Interviewer: The target is a HAD family hydrolase from Planctomycetia, with this sequence: MLILDIDETLLHATVQTLAHSPDCRIGPYVVYLRPYFTEFLEQTSQLFKLALWSSSSPDYVQAIVSQIIPASVSLEFAWSRDRCITRFDPEWQSYYYVKDLRKVKRCGYDLNRTLIVDDTPRKLERNYGNAIYVTPWFGDDRHDNELQRLAAYLPKLCGEPNLRRIEKRYWKNSGQF

The starting minibinder is: QKSSEKDLDEIEEEFDEFLDKIDEEFDKVLKEFRSSGSSSSSAARRALRKLWRQYIQALQEFQNFYNANF

Here is the predicted structure of the unmutated complex.
């Protein structure tokens, strides 16, 4: 299974229009799709059971699913903020969200066969051997190739019985991806 | 390989148990903080800092142990 973050990973939603035209609009937000967005989702859906997990509101996530995710792409689930746990950082006096894969395990998924992609390492701090980190995208680099490189990397993982035992922290450096 | 897989299962169980304990202590301290108001905020803040340090140390130790078994 492949669990994908939404914002700054697959797309960028913002109130202020950038120097180029947005791809669509959701409520108060203009939305920019990361280069290779459709191809990435269609290709990875053939290799993995796909899911979304965002720390955004339920209404926003449902709008992304209904209006932006290609109709050809089937999702196991689309989780939002209410499935995250909240932690307090006393040094910054701020709350942050964590995507704890124990919630995925409790739904009957095998974590040895589960990958999770996010741009924010802190959101994945409770997970081991499952994480793939991507560079955050803010809609301004129209020549970004992160999703294309990730789509080329992920097929190399499909044959492995335990994905947690595979080094993935430096996936762009070790495999010229 | 079989022994390596068993070792990862044991590590996961230890980490899950630790997270359950820390989550319980966080919930307890947050409940006491909310129910006591501002008069106990410094004691609750010290307890949160202690739990935070334990939590961060455990995350780092677990990640180090996991990486050593790659």
């Amino acid at each position: 299974m492949l669990i994908l973050d939404i914002d700054e990973t697959l797309l960028h939603a913002t109130v202020q229009t950038l120097a180029h035209s947005p791809d669509c609009r959701i409520g108060p937000y203009v939305v920019y799709l990361r280069p290779y967005f459709t191809e990435f989702l269609e290709q990875t859906s053939q290799l993995f059971k796909l899911a979304l997990w965002s720390s955004s509101s339920p209404d926003y996530v449902q709008a992304i699913v209904s209006q932006i995710i290609p109709a050809s792409v089937s999702l196991e689930f689309a989780w939002s903020r209410d499935r995250c746990i909240t932690r307090f950082d006393p040094e910054w006096q701020s709350y942050y969200y964590v995507k704890d894969l124990r919630k995925v395990k409790r739904c009957g998924y095998d974590l040895n066969r589960t990958l999770i992609v996010d741009d924010t390492p802190r959101k994945l701090e409770r997970n081991y051997g499952n994480a793939i980190y991507v560079t955050p995208w803010f809609g301004d680099d129209r020549h970004d190739n992160e999703l294309q490189r990730l789509a080329a990397y992920l097929p190399k993982l499909c044959g492995e019985p335990n994905l947690r035992r595979i080094e993935k922290r430096y996936w762009k450096n070790s495999g010229q991806f | 390989q079989k022994s390596s897989e068993k070792d990862l299962d044991e590590i996961e169980e230890e980490f899950d148990e630790f997270l359950d304990k820390i989550d319980e202590e966080f919930d307890k301290v947050l409940k006491e903080f909310r129910s006591s108001g501002s008069s106990s905020s410094s004691a609750a803040r010290r307890a949160l800092r202690k739990l935070w340090r334990q939590y961060i140390q455990a995350l780092q130790e677990f990640q180090n142990f996991y990486n050593a078994n790659f």

Designer: Every structure and every effect on binding here is computed, not measured.

Interviewer: The first trial changes the binder's L to Q at position 19 and W to I at position 52. What happens?

Designer: Predicted affinity falls sharply, so the starting design remains the parent sequence. There, L19 in the first helix rests against the target's R102 and R126, while W52 in the second covers its F88, D89, P90 and Y96. The variant cannot be placed reliably on the target. Losing hydrophobic surface on both helices may be responsible, but neither mutation can be blamed alone.

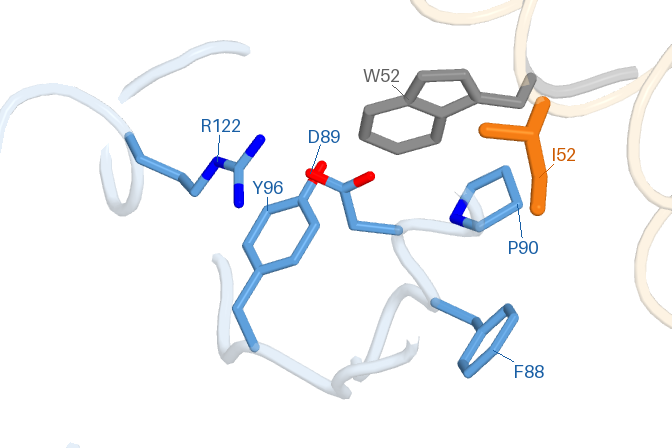
W to I at position 52, overlaid on the parent's pose, with the old side chain gray, the new one orange and target residues F88, D89, P90, Y96 and R122 blue. Only one of the repeated predictions is pictured each time, with dashes for its possible hydrogen bonds; the text counts only contacts that most of the models share.

Interviewer: What about E to D at position 5, with W to E at position 52?

Designer: That scores about level with the parent sequence, and neither is kept. Binder D5 forms a salt bridge with target R165. E52 gives up the tryptophan's packing and pairs with target R87, which loses its bridge to binder D23. New charge pairs may offset the lost packing.

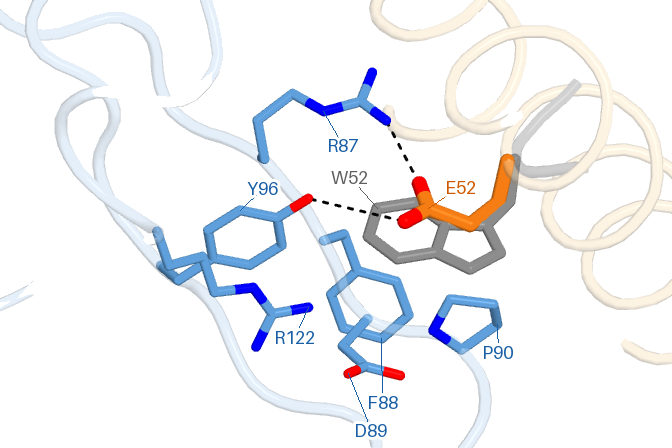
W to E at position 52, with target R87, F88, D89, P90 and Y96.

Interviewer: And F to L at position 15, with L to H at position 59?

Designer: The pair is expected to hurt and is dropped. L15 gains contact with target Y128. H59 trades packing against target E125 for a hydrogen bond to its backbone and contact with neighboring R126. Binder D23 also ends up near target D100. That repulsion, or a polar ring replacing leucine, could explain the loss.

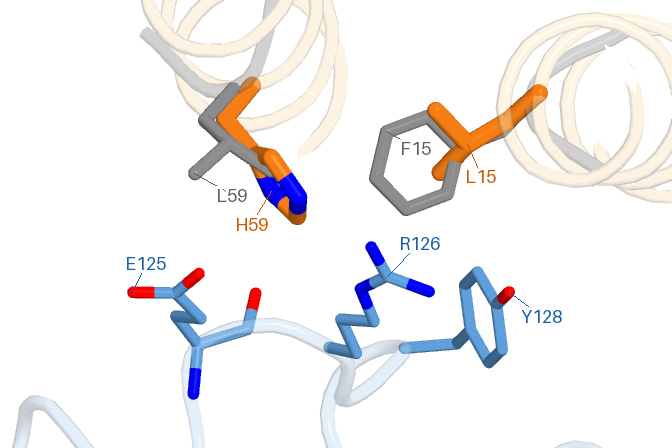
L to H at position 59 and F to L at position 15, with target E125, R126 and Y128.

Interviewer: How do N to D at position 67 and F to Q at position 70 fare?

Designer: Predicted affinity rises, and this becomes the parent sequence. Near the end of the second helix, N67 only grazes target R169, whereas D67 forms a salt bridge with it, despite lying near the target's acidic E167. The binder's terminal residue moves from target R165 to E167. The new bridge is a plausible cause, though the mutations are not separated.

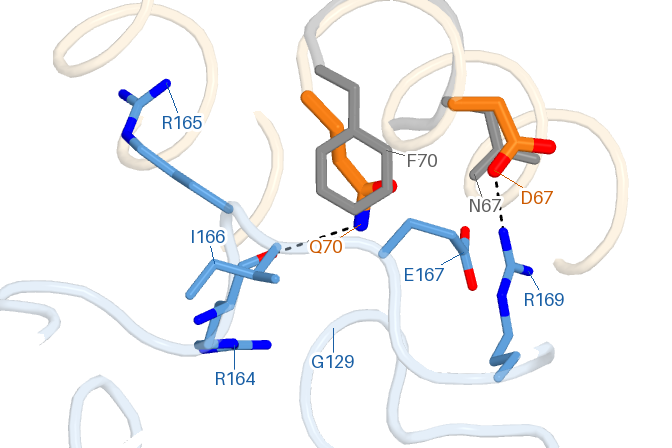
N to D at position 67 and F to Q at position 70, with target R165, E167 and R169.

Interviewer: What does D to E at position 9 do?

Designer: Predicted binding hardly changes, so D9 stays. Neither acid holds a steady target contact from this first-helix position. Elsewhere, binder D16 loses its bridge to target K105 and binder L8 leaves target R165, while the repulsion at binder D67 eases. These effects may cancel.

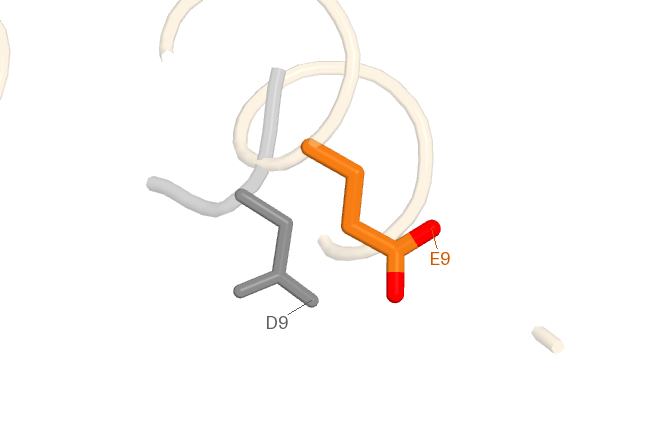
D to E at position 9, with no target residue near enough to draw.

Interviewer: And L to V at position 59?

Designer: The modelled interaction is about as strong as before, and leucine stays. Valine still touches target E125 but loses the contact with R126 and a backbone hydrogen bond to target Y128. A smaller hydrophobic side chain seems sufficient here.

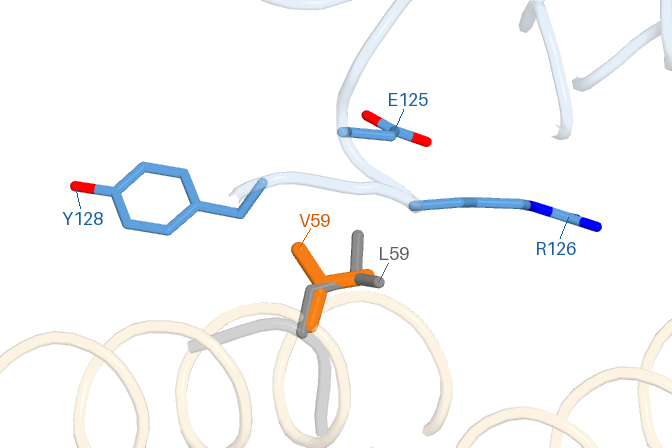
L to V at position 59, with target E125, R126 and Y128.

Interviewer: What comes of F to A at position 15, with Q to K at position 60?

Designer: Predicted affinity holds steady, and the parent sequence stands. Alanine loses the ring's contacts with target R126 and Y128. Q60 only brushes that tyrosine, and K60 finds no lasting partner. This suggests that the binder's F15 contributes little despite touching the target.

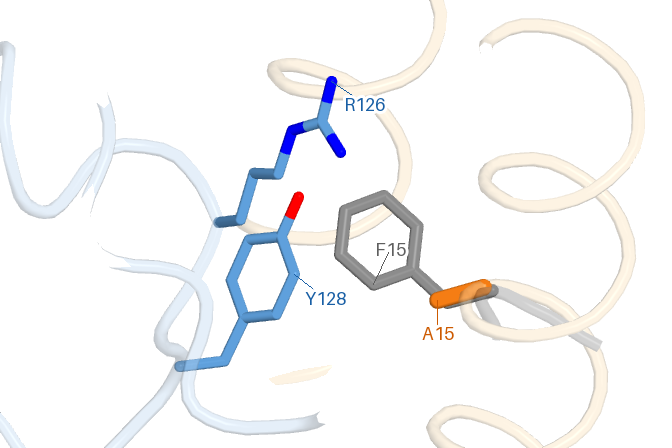
F to A at position 15, with target R126 and Y128.

Interviewer: How about E to D at position 17 and R to F at position 49?

Designer: This variant is predicted to bind better, and both mutations carry forward. In the second helix, R49 lies against target P90, while F49 covers both P90 and E91. Aromatic rings often sit well on proline, which may explain the gain. Position 17 has no stable target contact either way, but contacts shift elsewhere, so it could contribute too.

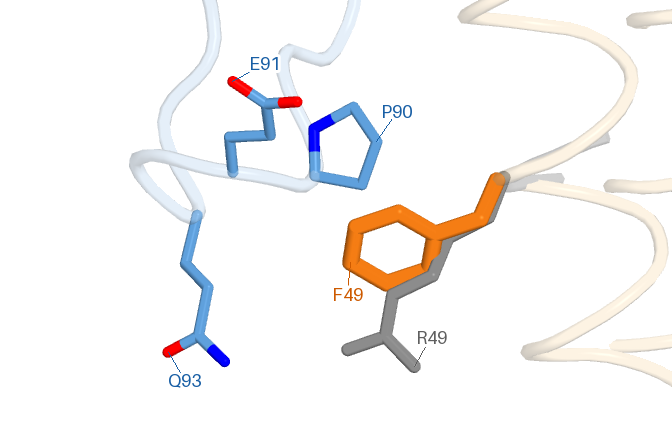
R to F at position 49, with target P90, E91 and Q93.

Interviewer: What happens with D to Q at position 20 and Y to F at position 66?

Designer: The modelled interaction gets weaker, and both are discarded. Binder D20 forms a salt bridge with target R102, which neutral glutamine scarcely reaches. F66 keeps the tyrosine's contacts with target Y128 and G129 and adds R164. The lost charge pair looks the likelier cause, although binder E12 and D16 also lose contact with target Y128.

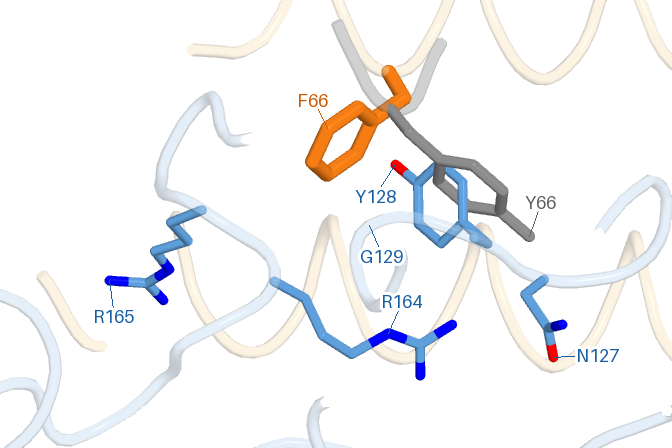
Y to F at position 66, with target Y128, G129 and R164.

Interviewer: And D to L at position 16?

Designer: It scores above the parent sequence and replaces it. In the first helix, D16 touches target R102, bridges to K105 and hydrogen-bonds to Y128. Leucine gives up those polar bonds and lies against target R102 and R126, probably suiting the hydrocarbon stretches of their side chains. The binder also shifts, forming salt bridges from its D9, E13 and D17 to target R164, K105 and R102, respectively, while some older contacts go. The gain belongs to this mutation, but may arise from the new pose as much as from local packing.

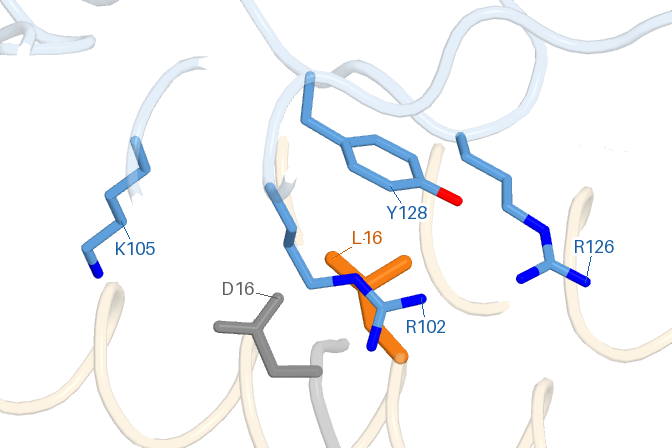
D to L at position 16, with target R102, K105, R126 and Y128.

Interviewer: What about S to L at position 3, with W to H at position 52?

Designer: There is no clear change in predicted affinity, and neither is adopted. Position 3 has no steady target partner in either form. Histidine keeps the tryptophan's packing against target D89, P90 and E91, but loses Y96 and the hydrogen bond to E91.

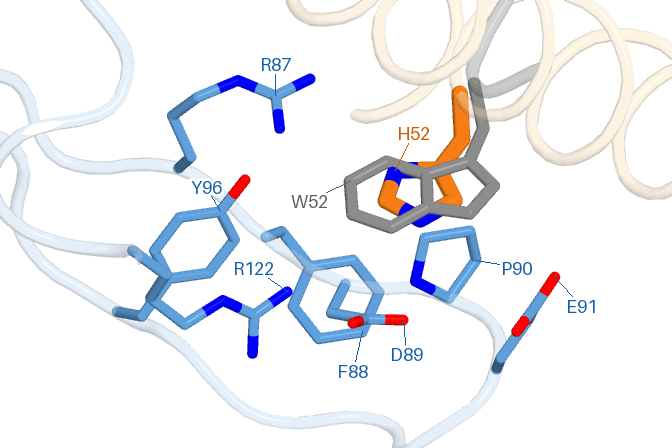
W to H at position 52, with target D89, P90, E91 and Y96.

Interviewer: And W to H at position 52 alone?

Designer: It also scores about even, so W52 stays. The same local contacts remain, and binder L48 comes away from target P90. With the mutation isolated, the smaller ring appears adequate for this target loop.

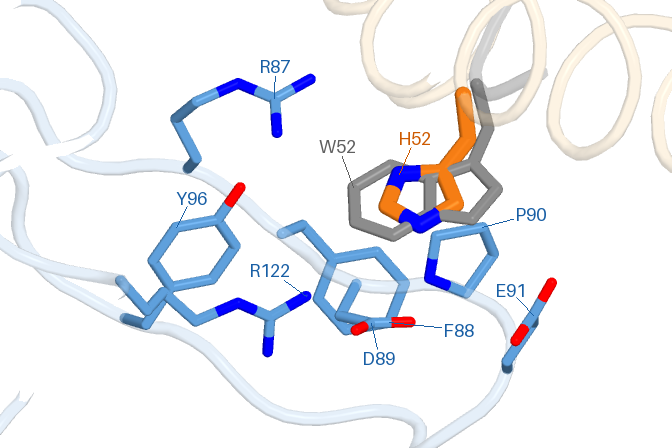
W to H at position 52, with target F88, D89, P90, E91 and Y96.

Interviewer: Suppose D to E at position 9 accompanies W to H at position 52?

Designer: The combination is expected neither to help nor to hurt, and is set aside. Position 9 exchanges its salt bridge with target R164 for a hydrogen bond to target N112, while H52 packs as before. That bridge seems dispensable, perhaps because binder E12 pairs with the same arginine.

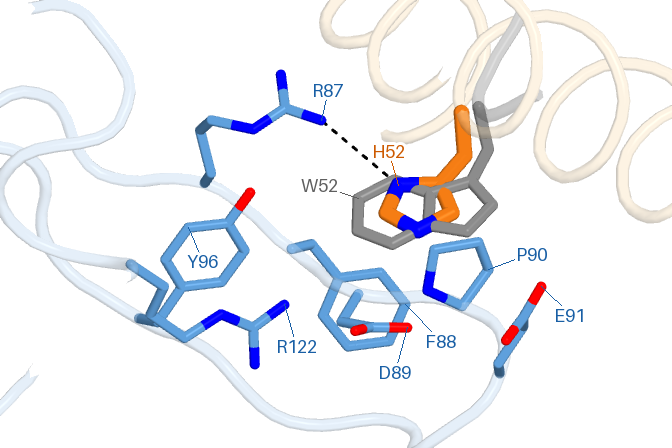
W to H at position 52, beside target D89, P90, E91 and Y96.

Interviewer: And S to T at position 4, with W to H at position 52?

Designer: Predicted binding is again much the same, leaving the parent sequence in place. Neither serine nor threonine engages the target from the start of the first helix, and histidine meets the same three loop residues.

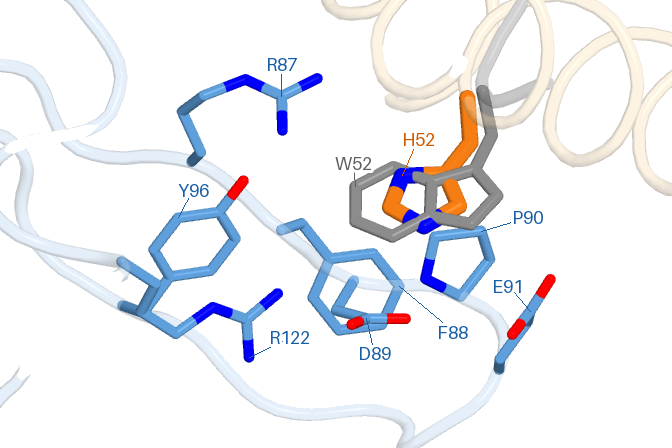
W to H at position 52, with target R87, D89, P90 and E91.

Interviewer: What do E to I at position 12 and F to K at position 49 do?

Designer: Predicted affinity falls, so neither is kept. I12 still touches target Y128 but cannot replace the glutamate's salt bridge with target R164. K49 retains target P90 but loses E91, as does binder W52. Either the missing charge or the reduced coverage of the loop could be responsible.

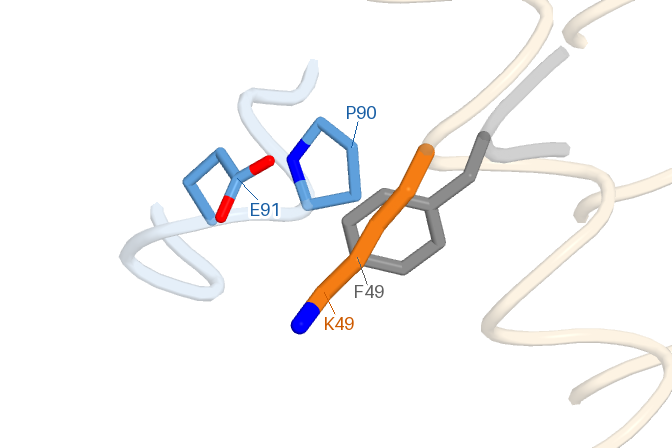
F to K at position 49, with target P90 and E91.

Interviewer: How about Q to N at position 1 and Y to W at position 66?

Designer: They score on a par with the parent sequence, which is retained. Position 1 makes no lasting target contact. W66 stays against target Y128 and gains R164, but loses the tyrosine's hydrogen bond to the backbone of Y128, apparently an even exchange.

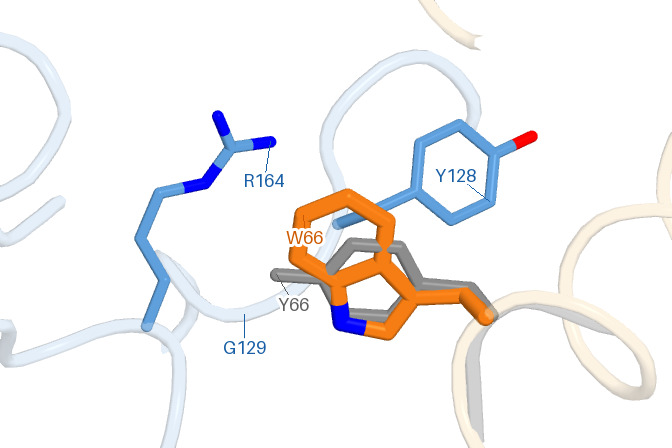
Y to W at position 66, with target Y128, G129 and R164.

Interviewer: Which design comes out best overall?

Designer: The one from the tenth trial, which is predicted to bind far better than the start. It carries D to L at position 16, E to D at position 17, R to F at position 49, N to D at position 67 and F to Q at position 70.

Its sequence is: QKSSEKDLDEIEEEFLDFLDKIDEEFDKVLKEFRSSGSSSSSAARRALFKLWRQYIQALQEFQNFYDANQ

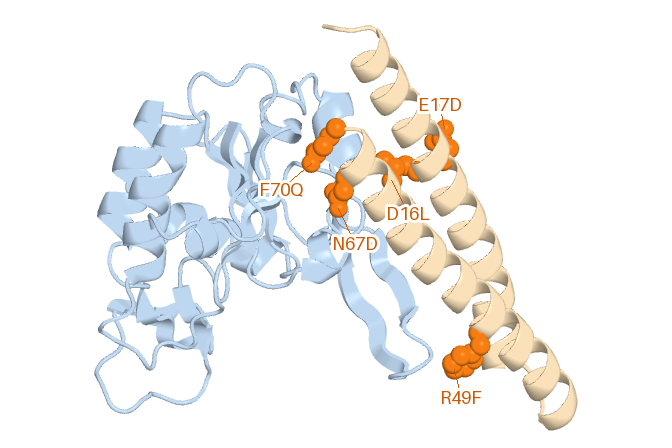
The final complex, with the target pale blue, the binder pale orange and the mutated side chains as orange spheres.

Interviewer: What does this target want from a binder?

Designer: The predictions favor an acidic first helix facing the target's R87, R102, K105, R126, R164 and R165. Binder E5, D9, E12, E13, D17, D20 and D23 supply those charges, and D67 on the second helix reaches target R169. Yet acid is not best everywhere: leucine is favored over aspartate at binder position 16, where it joins L19 against target R126.

On the second helix, the predictions favor rings at positions 49 and 52 over the target's P90 and E91, with histidine serving about as well as tryptophan at 52. Position 59 accepts leucine or valine against target E125, and position 66 tyrosine or tryptophan against target Y128. Binder Y55 hydrogen-bonds to target R87, E125 and R126, though no trial tests it.

The changes to avoid are removing the binder's charge at 12 or 20 and putting polar residues at 19, 49 or 59. Each of these warnings comes from paired mutations, so each remains an inference about predicted binding.